# Exploring a minibinder for Stellate protein, substitution by substitution

The target was Stellate protein CG33236/CG33240/CG33244/CG33245, from Endopterygota.

Target sequence: MSSSQNNNSSWIDWFLGIKGNQFLCRVPTDYVQDTFNQMGLEYFSEILDVILKPVIDSSSGLLYGDEKKWYGMIHARYIRSERGLIAMHRKYLRGDFGSCPNISCDRQNTLPVGLSAVWGKSTVKIHCPRCKSNFHPKSDTQLDGAMFGPSFPDIFFSMLPNLTSPLDDPRT

Starting binder sequence: MREKVIKRLMKLLHISREEAEKLADLLIEIDKGEGKSEEEAKEIKKELFKIMKEFPDPVYDTAKVLIKIVIN

All structures and outcomes here were computed, and none was confirmed by experiment.

## Candidate 1: V59T

V59T improved the modelled interface. In a binder loop, valine had rested against the target's R77, whereas threonine lay against the target's N37. Threonine is similar in size but carries a hydroxyl, which may suit these polar neighbours. This candidate became the parent sequence.

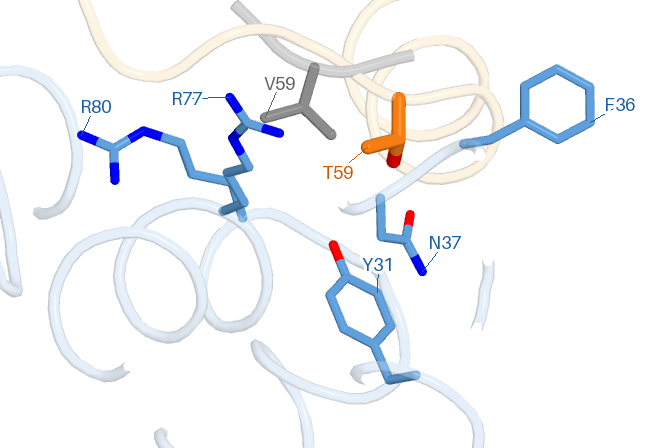
V59T, with the old side chain in gray, the new one in orange and target residues, including N37 and R77, in blue. These views use one predicted model apiece and draw its polar contacts as dashes; some don't hold up in repeat predictions, and the text doesn't count them.

## Candidate 2: L12M+F55L+V65Y

With L12M+F55L+V65Y, predicted binding was far weaker, and the binder could not be placed reliably. Its L12 had touched target D154 and I155, while F55 had no consistent partner. V65, on binder helix 4, had nestled among target S81, E82, L85 and M159. Tyrosine may have been too bulky there, though it was not tested alone.

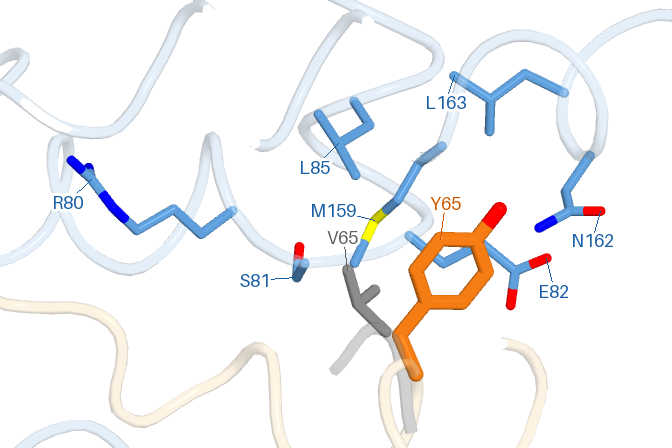
V65Y near target S81, E82, L85 and M159.

## Candidate 3: A41M+D57N+N72Q

Predicted binding grew stronger with A41M+D57N+N72Q. Binder positions 41 and 72 had no stable target contact before or after. In the loop, D57 had only grazed target R77, but the neutral N57 settled against it, and the binder's T59 reached it too. A closer fit around this arginine may explain the gain, although no single substitution can be credited. All three were kept.

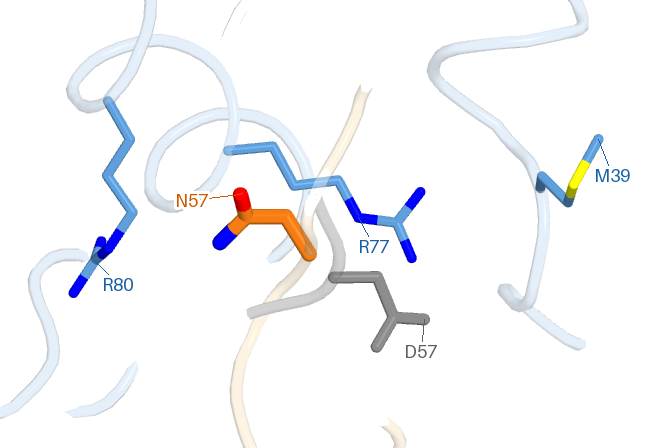
D57N near target M39, R77 and R80.

## Candidate 4: I69E

I69E made the modelled interface deteriorate sharply, leaving no trustworthy binding arrangement. The isoleucine, on binder helix 4, had covered target I155, S158 and M159. Burying a charge against this largely nonpolar patch is costly, which probably accounts for the loss.

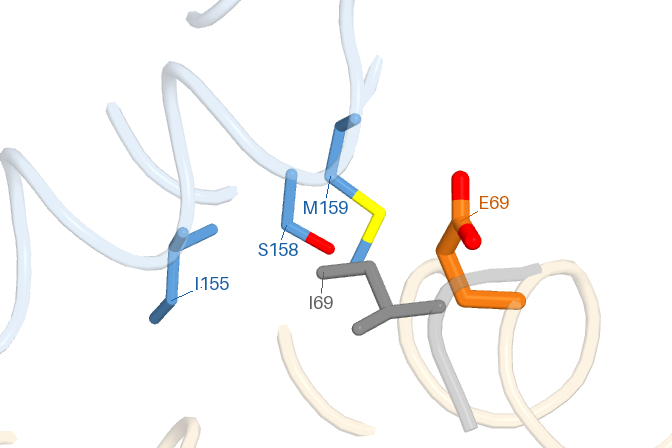
I69E beside target I155, S158 and M159.

## Candidate 5: L12F+K42G

L12F+K42G gave much weaker predicted binding. On binder helix 1, phenylalanine kept leucine's contact with target D154 but lost I155, instead touching S158 and hydrogen bonding to S151 through the backbone. The binder's H14 also reached S151. On helix 3, glycine removed a faint contact with target F36. Losing the nonpolar partner I155 could have hurt, as could glycine's tendency to loosen helices.

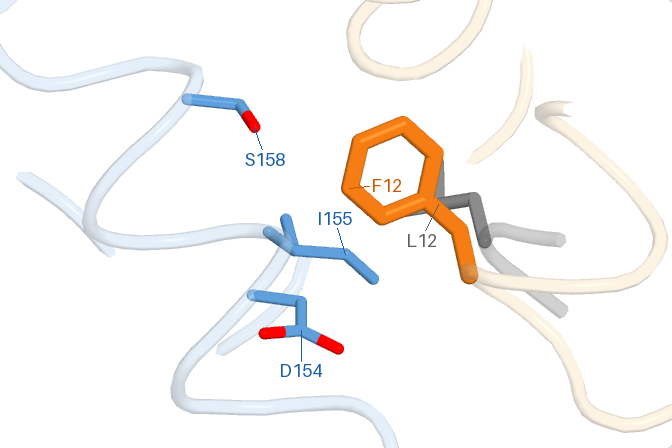
L12F beside target D154, I155 and S158.

## Candidate 6: L12I+K42M+D61L+I69L

The modelled interface deteriorated severely under L12I+K42M+D61L+I69L, and the binder's position became uncertain. In the parent sequence, L12 and I69 had both touched target I155, D61 had met S81, and K42 had brushed F36. Swapping leucine and isoleucine preserves greasiness but moves a branch, so shape may matter around I155. The other substitutions could equally have been responsible.

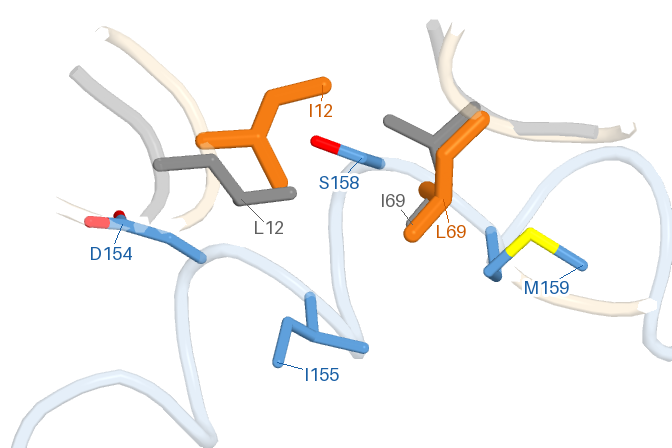
I69L and L12I around target D154, I155, S158 and M159.

## Candidate 7: K45Y+D61E

Predicted binding weakened with K45Y+D61E. Both binder positions kept their target partners, F36 for position 45 and S81 for position 61. The binder's P56 lost touch with target A117, but the contacts offered no clear explanation.

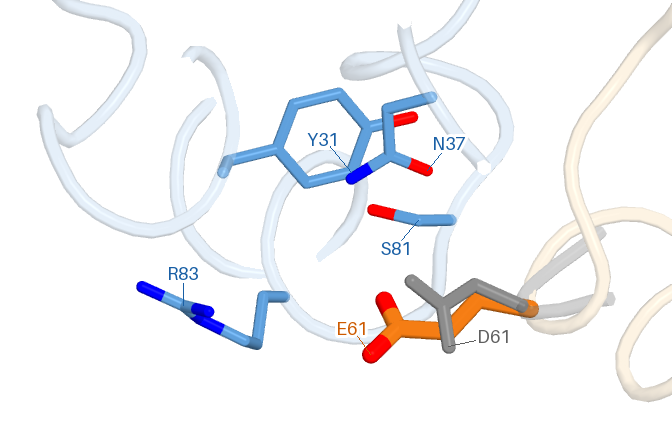
D61E near target Y31, N37, S81 and R83.

## Candidate 8: L12E+K45M+F49Y+N57M

L12E+K45M+F49Y+N57M left predicted binding far weaker, with no dependable model of the complex. The replaced binder residues had all touched the target: L12 at D154 and I155, K45 at F36, F49 at M39 and N57 at R77. Glutamate beside the acidic D154 is a plausible culprit, though it was not isolated.

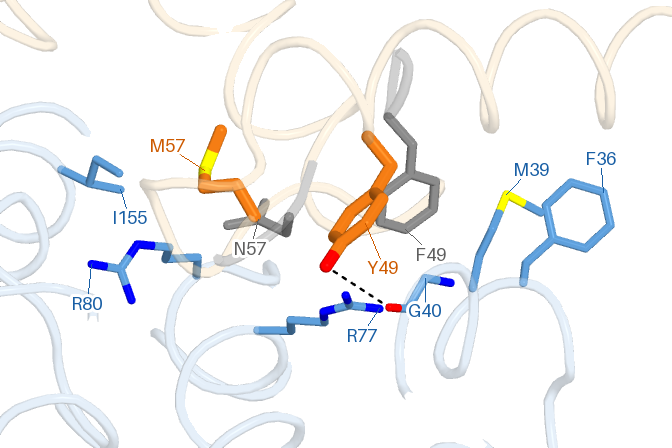
F49Y and N57M near target F36, M39, R77 and R80.

## Candidate 9: H14F+E40D+F49K

After H14F+E40D+F49K, the modelled interface deteriorated drastically, and the binder had no convincing placement. Its H14 and E40 had made no lasting target contacts, but F49 on helix 3 had leaned on target M39. Trading an aromatic ring for a charge beside methionine seems the likeliest cause.

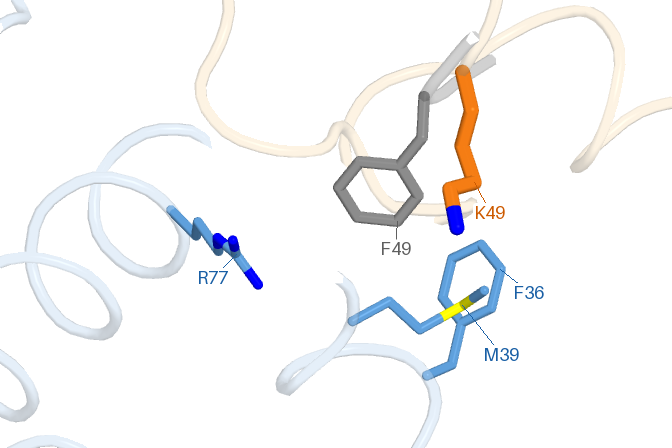
F49K near target F36, M39 and R77.

## Candidate 10: R8K+I28M+K50E+I71K

R8K+I28M+K50E+I71K greatly improved the modelled interface. None of these binder positions, one on each helix, engaged the target consistently before or after. Elsewhere, the binder's F55 gained contacts with target M73 and R77, Q72 hydrogen bonded to the backbone of target S158, and P56 left target A117. The substitutions may have acted indirectly by adjusting how the helices sat, but their contributions could not be separated. All four entered the parent sequence.

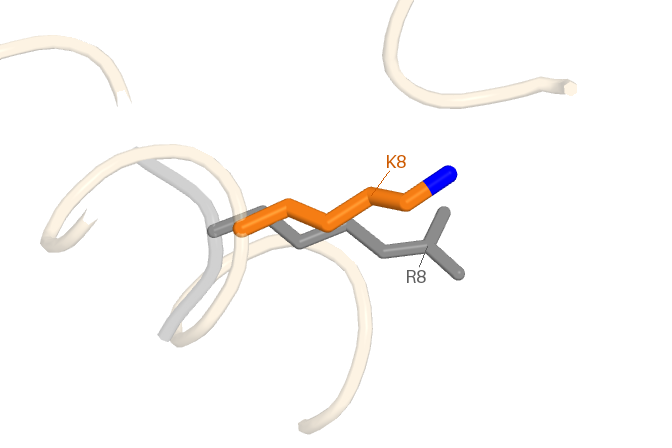
R8K, with no target residue near enough to be drawn.

## Candidate 11: M1S+F55Y

M1S+F55Y strengthened predicted binding. Binder position 1 stayed out of the interface. In the loop, F55 had lain against target M73, A76 and R77. Tyrosine kept M73 and R77, exchanged A76 for target L41, and formed hydrogen bonds to R77 and the M73 backbone. A ring with a polar tip suits such a mixed surface and probably drove the gain, though M1S came with it. Both were carried forward.

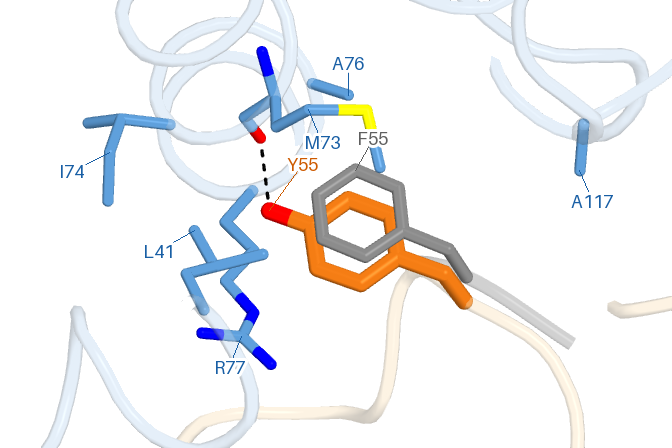
F55Y among target L41, M73, A76 and R77.

## Candidate 12: Y55L+P56G+V65L

Predicted binding fell steeply with Y55L+P56G+V65L. Leucine at binder position 55 lost tyrosine's contacts, leaving a backbone hydrogen bond to target R80. P56 had rested on target A76 and R80, whereas glycine only skimmed R77, R80 and A117. L65 kept target S81, L85 and M159 but exchanged E82 for R80. A loop stripped of its aromatic ring and rigid proline probably gripped less well.

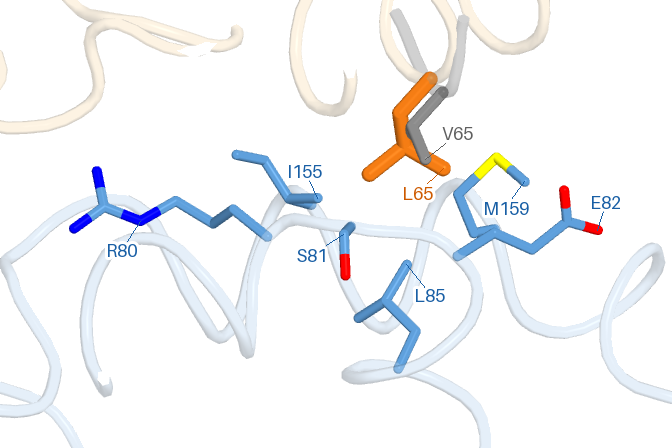
V65L among target R80, S81, E82, L85 and M159.

## Candidate 13: K45W

K45W alone caused a large deterioration of the modelled interface. On binder helix 3, tryptophan kept lysine's contact with target F36 and added M39. The binder's P56 gained target A117, and N57 gained A76 and R77. However, Y55 lost its close fit against target M73 and R77, along with its hydrogen bond to the M73 backbone. The bulky ring seems to have shifted the binder at the expense of a more valuable site.

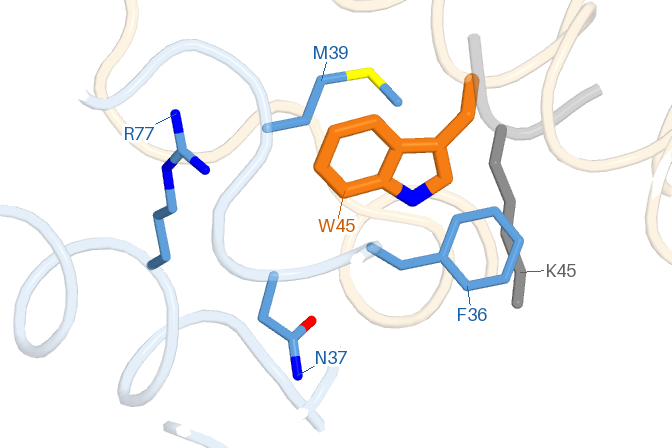
K45W near target F36, N37, M39 and R77.

## Candidate 14: K11R

K11R left predicted binding essentially unchanged. The lysine on binder helix 1 had made only glancing contact with target D154, and arginine found no regular partner. That fits a charge-preserving swap at the edge of the interface, and the parent sequence stayed as it was.

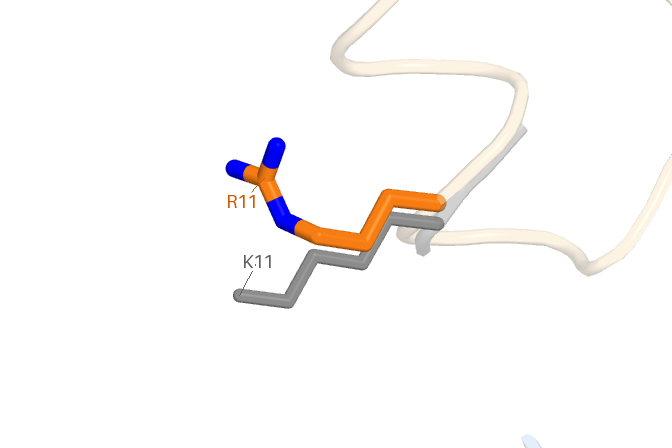
K11R, with no target residue within drawing range.

## Candidate 15: K45R+Y55D+Q72P

Much weaker predicted binding followed K45R+Y55D+Q72P. The binder's R45 still met target F36, and K46 gained M39. But aspartate at 55 gave up tyrosine's interactions, merely brushing target R80 and S151. Proline at the binder's C-terminus lost glutamine's hydrogen bonds to target N162 and the S158 backbone, and binder T62 lost its bond to the target's R80 backbone. Together, these losses probably explain the drop.

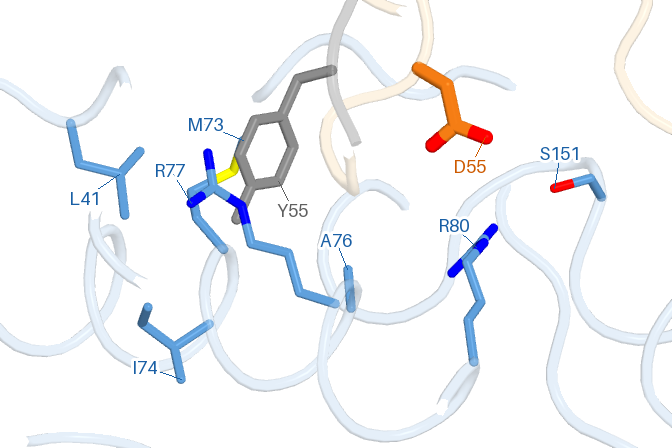
Y55D near target M73, R77, R80 and S151.

## Candidate 16: L12R+L13V+F49A

The modelled interface deteriorated with L12R+L13V+F49A. Binder R12 kept target D154 and hydrogen bonded to S158 but lost I155, which position 13 also stopped brushing. Alanine at 49 retained target M39 but no longer reached G40. The binder's H14 and Y55 gained hydrogen bonds to target D154 and the I74 backbone respectively, while T62 lost its bond to the R80 backbone. The new polar contacts apparently did not make up for the lost nonpolar cover.

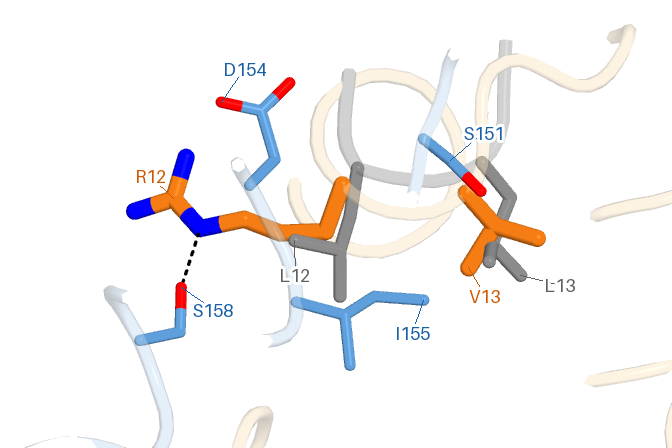
L12R and L13V near target S151, D154, I155 and S158.

## The resulting design

Candidate 11 was the best overall, carrying M1S+R8K+I28M+A41M+K50E+F55Y+D57N+V59T+I71K+N72Q. Its interface was modelled with confidence, and its predicted binding was far stronger than that of the starting binder.

Final sequence: SREKVIKKLMKLLHISREEAEKLADLLMEIDKGEGKSEEEMKEIKKELFEIMKEYPNPTYDTAKVLIKIVKQ

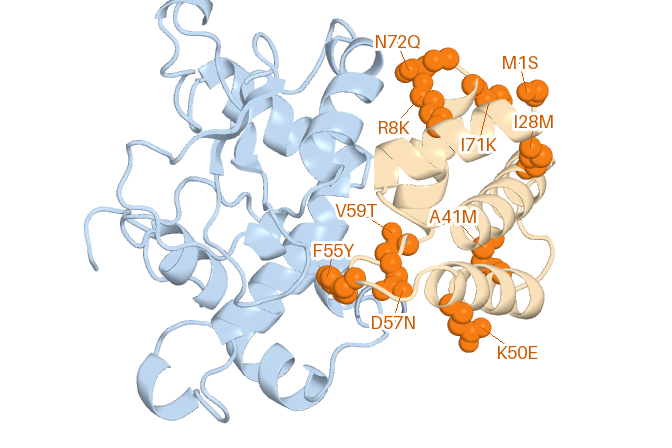
The whole final complex, with the target in pale blue, the binder in pale orange and side chains that differ from the start as orange spheres.

## What the predictions favor

The predictions favored aliphatic side chains on the target's I155, M159 and L85, supplied by binder L12, I69 and V65. A charge at 69 was very damaging by itself. Every candidate that altered 12 or 65 also fared worse, although always with other substitutions present.

In the binder loop, the models preferred tyrosine at 55, combining ring contacts and hydrogen bonds at target M73 and R77. It was supported by proline at 56, against target A76 and R80, and a small polar threonine at 59, beside N37 and R77. On helix 3, the favored arrangement put F49 over target M39 and G40, with K42 and K45 along F36.

Polar binder residues completed the modelled interface: T62 bonded to the target's R80 backbone, K68 formed a salt bridge with E82, and Q72 bonded to S158 and N162. The predictions argue against burying charge on the nonpolar patch, placing tryptophan at 45, or gaining new contacts at the cost of those made by Y55.